Mutating an antibody Fv against the SCA7 domain of human Ataxin-7-like protein 2

A loop proline is the landmark of this site on the SCA7 domain of human Ataxin-7-like protein 2: the starting antibody gathers a tryptophan, two tyrosines and an isoleucine around it.

Target sequence: RKMARKECDLNRQCGVINPETKKICTRLLTCKIHSVHQRREVQGRAKDFDVLVAELKANSRKGESPKE

Starting Fv: VH: QVQLVESGGGVVRPGRSLRLSCAASGFTFRYYWMNWVRQAPGKGLEWVAYIIASSGSKYYRDSVKGRFTISRDDSKNTLYLQMNSLRTEDTAVYYCARISINYVTPNHPTLVMDVWGLGTTVTVSS VL: DIVMTQSPLSLSVTPGEPASISCRSSQSLRHFNDYYSLDWYLQKPGHSPQLLIYLASYRESGVPDRFSGSGSGTEYTLKISRVEAEDVGVYYCMQNLHISDTFGQGTKLEIK

Predicted complex (target, then binder):
């Protein structure tokens, strides 16, 4: 058994934990499953959620609009 | 330094109500799920309720459903437990605990109670 | 609810000697990829509980390495390689696989 690679990047991914199954959401920060309020309250992000969303948008070289 | 301080315990008769508070400091309260755990005199630990951070969804042990309400006020960094229709079986020290995420793998976070308060005592007796 | 059963319920140990505490669950605590939702807590006399071990075998920060956890499925063990006076208290296993978290009855550790 080895330490798994980090597959959920809380600076790029949703990160909301389902309170019944205890599993983490691995969609992007712009996840459409969980509300903005839920995504803002995820612990362990390096910066505020809104800052990270802005950085995600800035790194999109194709000019795509982020989804809510 | 991370700290949790419970208050609001006391001696009440069966059928009465009490409201417990847990004041949090030293961390960003709104990010954390919060837990109430109780311990009857001379007995073991028993989970009571937890409340998640983002949506405020609330989960209760069966024996307190309908009587107890967990809530939080993120602007005051405070967790609450409203206890109605109290019974002698509810006599216990009530601890609040911070639920933190420990990662072993990105796909398997685990929720742990890494910080506990000192507890507040509730005595329900006639 | 998942029932957690500890044994022994009381343990008296000479300082410097090892101690072993067992915890059995009424159903598998396997969550995913061989991770088991079993934690160990210590409540020292007059204190609130403190986390020792999570996911059956991972030590919380600040916990001495003389504490180790192991197990899988329905059987789990907490070991203390050399008991010290500060280890006195009640040890609880706890499962948090689903909504209803449940604790074992506790194991009281005393010094001879």
């Amino acid at each position: 058994r080895k330490m798994a690679r980090k597959e959920c990047d809380l600076n790029r991914q949703c990160g909301v934990i389902n309170p019944e199954t205890k599993k983490i959401c691995t969609r992007l920060l712009t996840c459409k499953i969980h509300s903005v309020h839920q995504r803002r309250e995820v612990q362990g992000r390096a910066k505020d959620f809104d800052v990270l969303v802005a950085e995600l948008k800035a790194n999109s070289r194709k000019g795509e609009s982020p989804k809510e | 330094q991370v700290q949790l301080v419970e208050s609001g315990g006391g001696v009440v008769r069966p059928g009465r109500s009490l409201r417990l508070s847990c004041a949090a400091s030293g961390f960003t309260f709104r990010y954390y799920w919060m837990n109430w755990v109780r311990q009857a005199p001379g007995k073991g630990l028993e989970w009571v309720a937890y409340i998640i951070a983002s949506s405020g969804s609330k989960y209760y042990r069966d024996s307190v459903k309908g009587r107890f309400t967990i809530s939080r006020d993120d602007s005051k960094n405070t967790l609450y437990l409203q206890m109605n229709s109290l019974r002698t079986e509810d006599t216990a020290v009530y601890y609040c605990a911070r639920i933190s995420i420990n990662y072993v793998t990105p796909n398997h976070p685990t929720l742990v109670m890494d910080v506990w308060g000192l507890g507040t005592t509730v005595t329900v007796s006639s | 609810d998942i029932v957690m059963t500890q044994s022994p319920l009381s343990l008296s140990v000479t300082p410097g000697e090892p101690a072993s505490i067992s915890c059995r669950s009424s159903q598998s605590l396997r969550h995913f990829n061989d991770y088991y939702s079993l934690d160990w807590y210590l409540q020292k006399p007059g204190h609130s509980p403190q986390l020792l071990i999570y996911l059956a075998s991972y030590r919380e920060s600040g916990v001495p390495d003389r504490f180790s956890g192991s197990g899988s499925g329905t059987e789990y063990t907490l070991k203390i390689s050399r008991v010290e006076a500060e280890d006195v208290g009640v040890y609880y296993c706890m499962q948090n696989l689903h909504i209803s978290d449940t604790f074992g009855q506790g194991t009281k550790l005393e010094i001879k």

Nothing here is measured at the bench, as both the structures and the outcomes are computed predictions. Numbering runs sequentially along each chain. Binder residues carry a VH or VL label, and unlabelled residues belong to the target.

The proline is Pro19, met by VH Trp33, VH Tyr50, VH Ile52 and VH Tyr59. CDR-H1 lies against Glu41 and Gln43, CDR-H3 covers the hydrophobic Leu10, Ile17 and Ile24, and VL engages Glu20 through Lys23. Each design is built on and compared with the working design, meaning the best one so far.

1. The variant carries VH p.Trp33His and VH p.Ser54Asn, and its predicted affinity is lower than that of the starting Fv. Beforehand, VH Trp33 rests on Ile17 and Pro19, while VH Ser54 touches His37 and hydrogen bonds to it through the backbone. Neither replacement can be placed reliably. Trading a broad indole for a smaller, more polar ring plausibly costs hydrophobic contact, but the two mutations cannot be judged separately. Both are dropped.

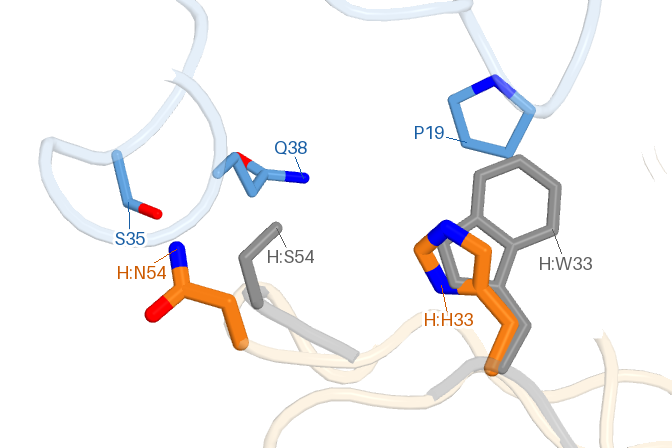
VH p.Ser54Asn and VH p.Trp33His near Pro19, Ser35 and Gln38, with the old binder laid onto the new pose, old side chains gray, new ones orange and target residues blue. Only one of the repeated predictions is pictured each time, with dashes for its possible hydrogen bonds; the discussion ignores those that don't recur across predictions.

2. Following VH p.Tyr50Ala, VL p.His31Asp and VL p.Ile99His, modelled binding is essentially unaltered. VH Ala50 loses the hydrogen bond to the Pro19 backbone, and VL Asp31 gives up contacts with Thr21, Lys22 and Lys23. VL His99 stays against Glu20, adding a hydrogen bond to it and a backbone bond with Pro19. The pose shifts, and VH Ser55 bonds to His37 and Glu41, so gains may offset losses. The starting Fv remains the working design.

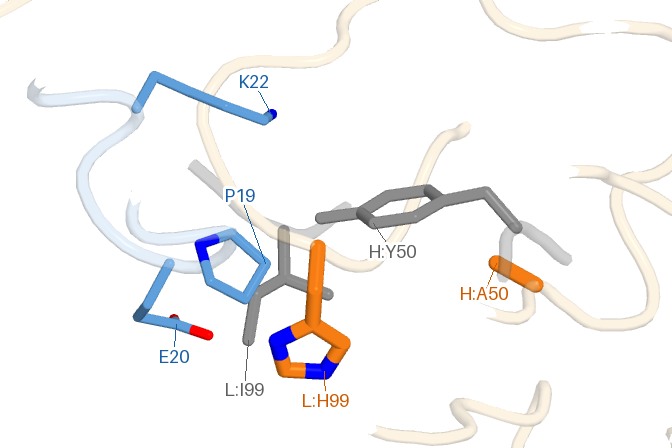
VL p.Ile99His and VH p.Tyr50Ala with Pro19, Glu20 and Lys22.

3. Given VH p.Ser54Tyr and VH p.Asn107Gln, predicted binding stays about level. VH Tyr54 leans on His37 and Gln38 but lacks the serine's backbone bond. VH Gln107 extends the old Glu7 contact to Cys8 and Asp9, pairing backbones with Cys8. In the shifted pose, VH Tyr31 and VH Ile101 lose their backbone bonds to Gln43, which may cancel the benefit of longer reach. Neither mutation is kept.

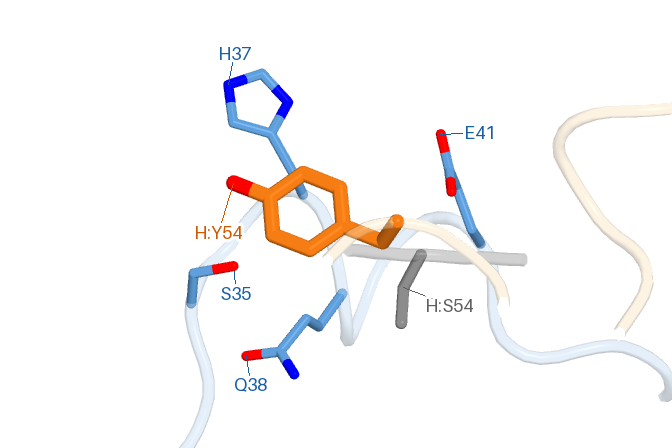
VH p.Ser54Tyr with Ser35, His37, Gln38 and Glu41.

4. Against the working design, VH p.Tyr32Ser likely ties on computed binding. The tyrosine sits against Gln43, whereas the serine only grazes it. As the binder resettles, VH Ile101 lets go of Gln43 and VH Tyr103 bonds to that residue's backbone. The ring at VH position 32 therefore seems replaceable, though it stays in the working design.

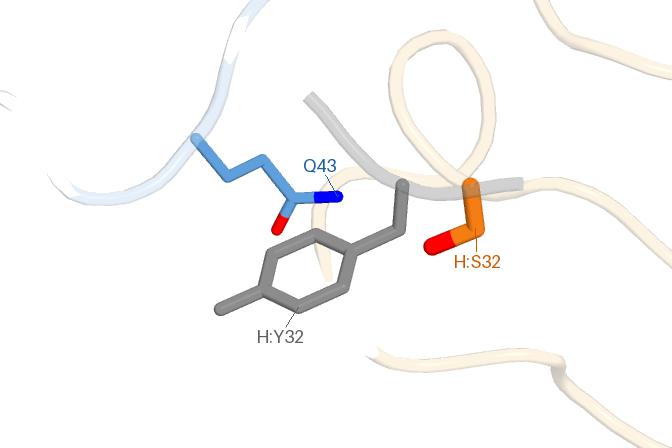
VH p.Tyr32Ser with Gln43.

5. The variant with VH p.Ile99His roughly matches the working design in predicted affinity. Both residues bond to Gln43 through their backbone, which may be why the side chain matters little. The pose moves, with VH Trp33 and VH Tyr50 meeting Lys22 as VH Leu111 leaves it. The isoleucine stays.

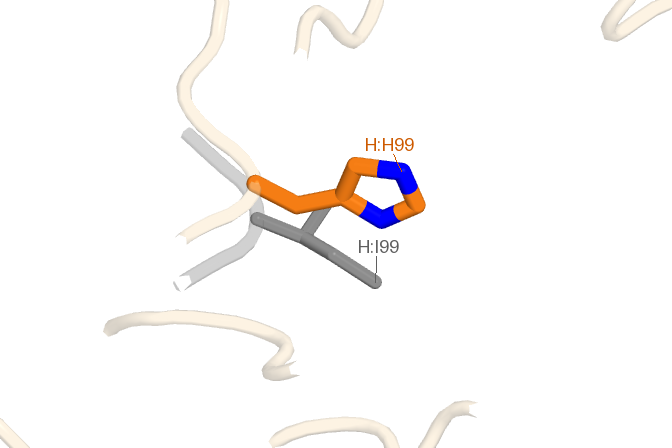
VH p.Ile99His, with no target residue near enough to draw.

6. Following VH p.Ser54Ala and VL p.Ile99Thr, predicted binding is enhanced. Where the serine engages only His37, VH Ala54 nestles against His37, Gln38 and Glu41, with a backbone bond to Glu41. VL Thr99 keeps the Glu20 contact. Elsewhere, VH Tyr59 bonds to Glu20 and VL Phe32 meets Lys23, while VH Tyr50 loses its Pro19 bond. A methyl group may fit snugly against the target helix, and threonine may suit an acidic neighbour better than isoleucine does, but neither is tested alone. Both enter the working design.

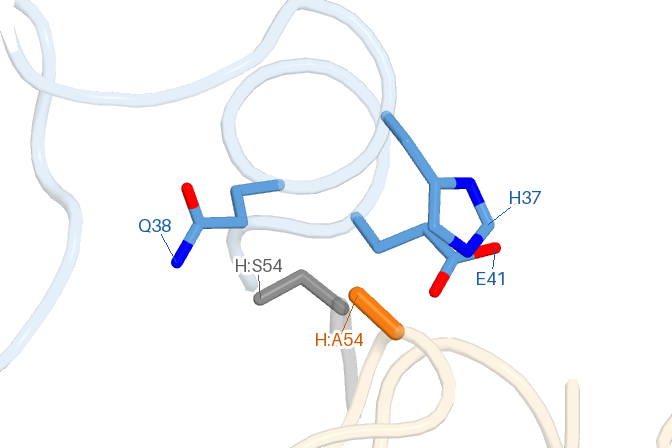
VH p.Ser54Ala with His37, Gln38 and Glu41.

7. Given VH p.Pro106Gly, modelled binding rises. The proline touches Glu7, yet the glycine makes no lasting contact, so the contacts do not explain the gain. Glycine allows backbone angles that proline forbids and perhaps lets CDR-H3 settle more comfortably. The mutation is carried forward.

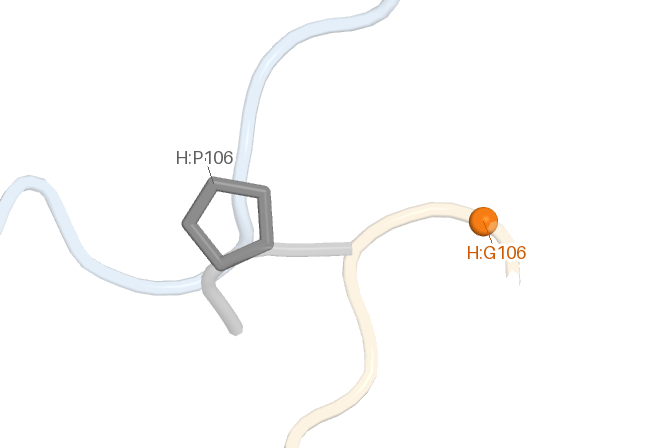
VH p.Pro106Gly, with the old binder laid onto the new pose and no target residue near enough to draw.

8. Against the working design, the combination of VH p.Ser100Arg, VH p.His108Arg and VH p.Pro109Ala likely wins on predicted binding. VH Arg100, like the serine, only brushes Gln43. VH Arg108 lies along Lys23 despite their like charges, where the histidine has no stable partner. VH Ala109 keeps Ile24, adds Ile17 and pairs backbones with Lys22. Unlike proline, alanine has an amide hydrogen to offer a target strand, a plausible advantage that this design does not isolate. VH Tyr103 also gains Lys6, Ile17 and a bond to the Gln43 backbone, while the bonds from VH Tyr59 to Glu20 and VL Asn96 to Lys22 disappear. All three mutations are kept.

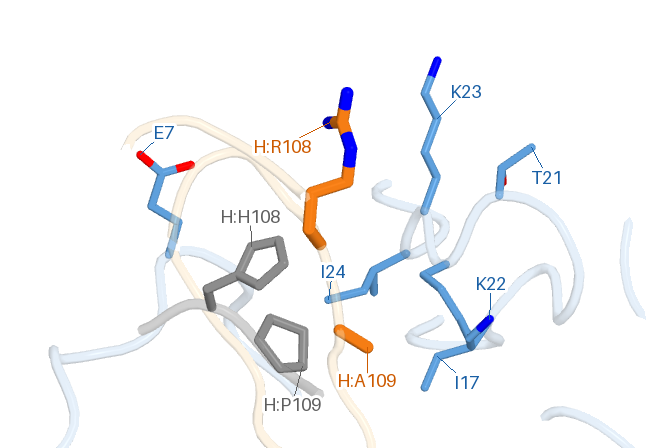
VH p.Pro109Ala and VH p.His108Arg with Glu7, Ile17 and Thr21 through Ile24.

9. The variant with VH p.Tyr31Lys and VL p.His31Leu has about the same expected affinity as the working design. VH Lys31 keeps the Glu41 contact and the backbone bond to Gln43, but loses the tyrosine's packing against Gln43. VL Leu31 touches Lys22 just as the histidine does. With so much preserved, a tie is plausible, and neither mutation is adopted.

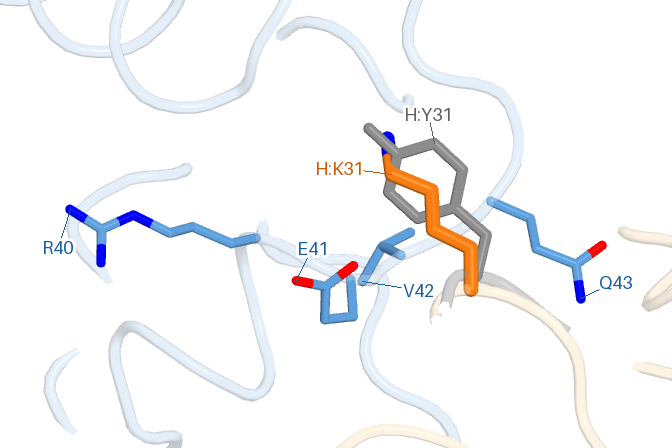
VH p.Tyr31Lys with Arg40, Glu41, Val42 and Gln43.

10. Following VH p.Tyr31Lys, VH p.Asn107Ser and VL p.His31Leu, computed binding is largely unchanged. VH Lys31 and VL Leu31 behave as in design 9. VH Ser107 retains the asparagine's backbone pairing with Ile24 but loses its Glu7 bond and Thr26 contact. New bonds from VH Thr105 to Arg5 and VH Gly106 to Lys6 may compensate. The working design stands.

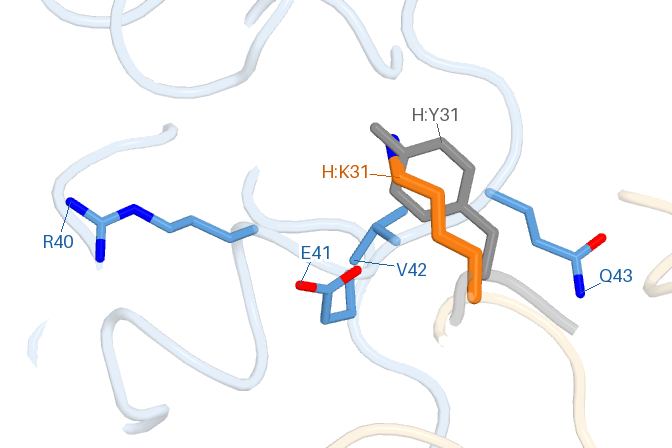
VH p.Tyr31Lys beside Arg40 through Gln43.

11. Given VH p.Asn107Ser alone, predicted binding holds roughly level. Again this position loses Glu7 and Thr26 while the backbone pairing with Ile24 survives. Together with the glutamine in design 3, this suggests that several polar side chains are tolerated here. The asparagine is retained.

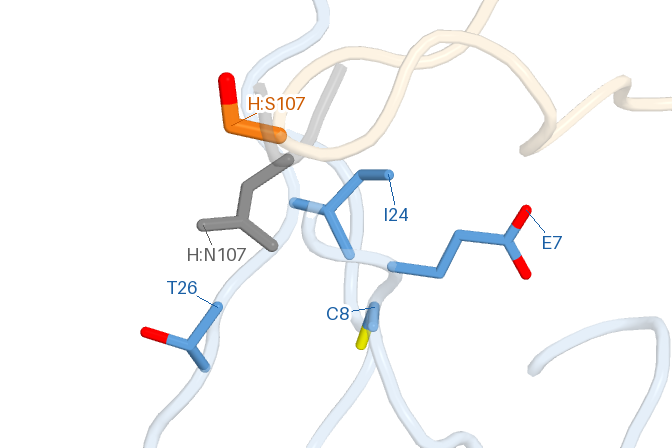
VH p.Asn107Ser with Glu7, Cys8, Ile24 and Thr26.

12. Against the working design, VH p.Thr105Arg likely ties on modelled binding. The threonine touches Glu7, whereas the arginine lies against Lys2 and pairs backbones with Arg5. Repulsion from Lys2 may offset that bond, as may the loss of Met3 contacts from VH Val104 and VL Tyr54 and of the bond from VL Ser57 to Arg1. The mutation is left out.

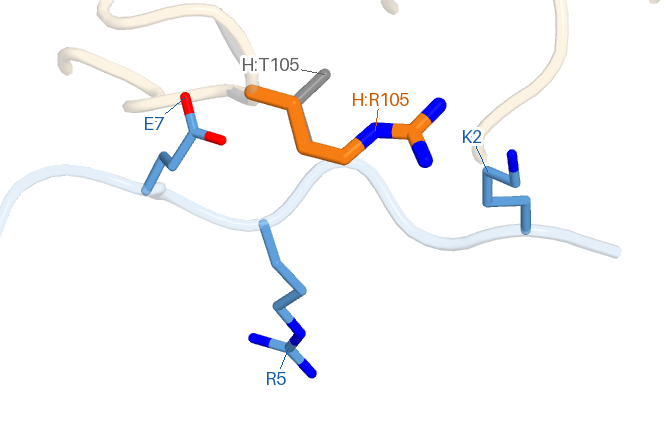
VH p.Thr105Arg with Lys2, Arg5 and Glu7.

13. The variant pairing VH p.Tyr31Lys with VH p.Asn107Ser is on a par with the working design in predicted affinity. The two positions give up packing with Gln43 and Thr26 and the bond to Glu7, but keep their backbone bonds to Gln43 and Ile24. Those may matter more than either side chain. Nothing is carried forward.

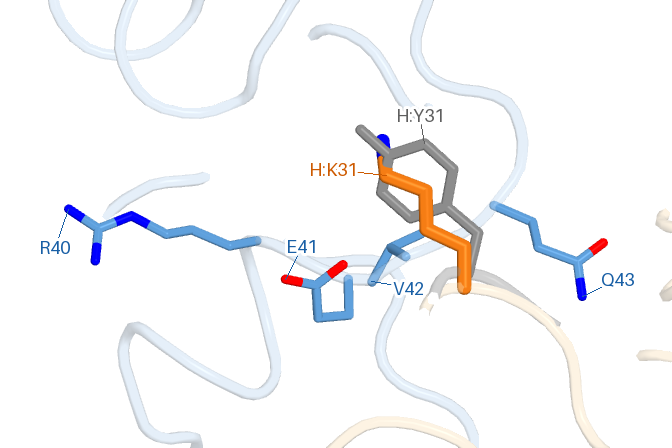
VH p.Tyr31Lys shown with Arg40, Glu41, Val42 and Gln43.

14. Following VH p.Tyr31Lys, VL p.His31Leu and VL p.Ser37Leu, predicted binding is slightly reduced. VH Lys31 now forms a salt bridge with Glu41 and bonds to the Arg40 backbone. VL Leu31 still meets Lys22, and VL Leu37 joins it, where the serine has no regular contact. However, VH Ile52 loses Pro19, VH Ala54 loses Gln38, and VH Ile101 loses its backbone bond to Gln43. Only VL p.Ser37Leu separates this from design 9, hinting that its added bulk disturbs the fit. All three are dropped.

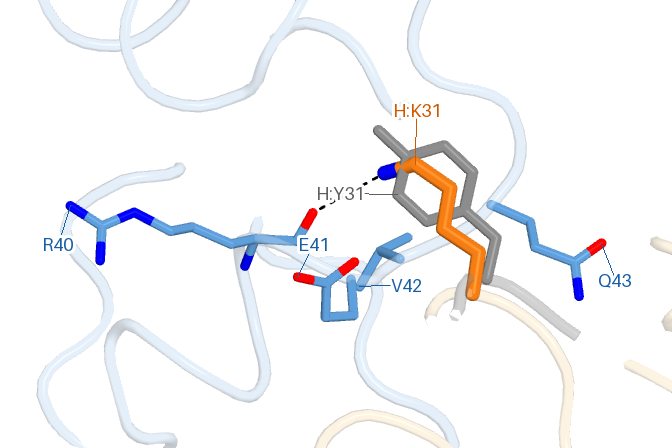
VH p.Tyr31Lys and the target stretch from Arg40 to Gln43.

The best overall is design 8, predicted to bind far better than the starting Fv, with moderate confidence in its modelled interface. It carries p.Ser54Ala, p.Ser100Arg, p.Pro106Gly, p.His108Arg and p.Pro109Ala in VH, and p.Ile99Thr in VL.

Final Fv: VH: QVQLVESGGGVVRPGRSLRLSCAASGFTFRYYWMNWVRQAPGKGLEWVAYIIAASGSKYYRDSVKGRFTISRDDSKNTLYLQMNSLRTEDTAVYYCARIRINYVTGNRATLVMDVWGLGTTVTVSS VL: DIVMTQSPLSLSVTPGEPASISCRSSQSLRHFNDYYSLDWYLQKPGHSPQLLIYLASYRESGVPDRFSGSGSGTEYTLKISRVEAEDVGVYYCMQNLHTSDTFGQGTKLEIK

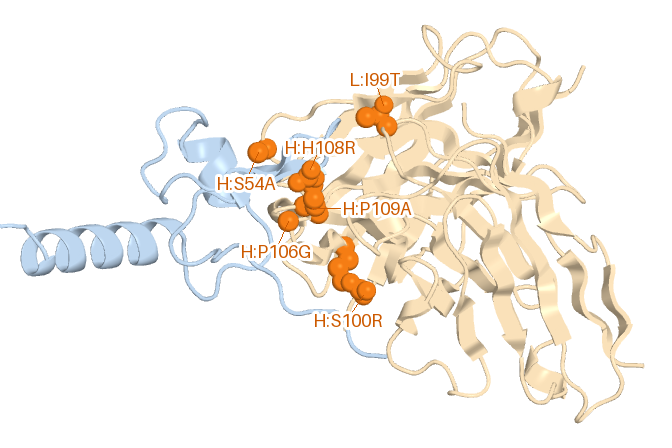
The whole final complex, with the target pale blue, the binder pale orange and side chains that differ from the start as orange spheres.

For this target, the predictions favor aromatic and aliphatic cover over the hydrophobic centre: VH Trp33, VH Ile52 and VH Tyr59 around Pro19, VH Ile101 on Ile17, and VH Tyr103 across Leu10, Ile17 and Ile24. At the rim, VH Arg30 pairs with Glu41, VH Tyr31 and VH Ile101 offer backbone bonds to Gln43, and CDR-L2 meets Arg1 through Met3.

They also favor a CDR-H3 free to pair its backbone with Lys22 and Ile24. Glycine at VH 106 is the only gain isolated by a single mutation. Small residues at VH 54 and VH 109, threonine at VL 99 and the two new arginines have support only in combination. VH positions 31, 32, 99, 105 and 107 tolerate the replacements tried, and extra contacts alone do not ensure stronger predicted binding. The changes to avoid are VH p.Trp33His together with VH p.Ser54Asn and, more tentatively, added bulk at VL 37 beside Lys22.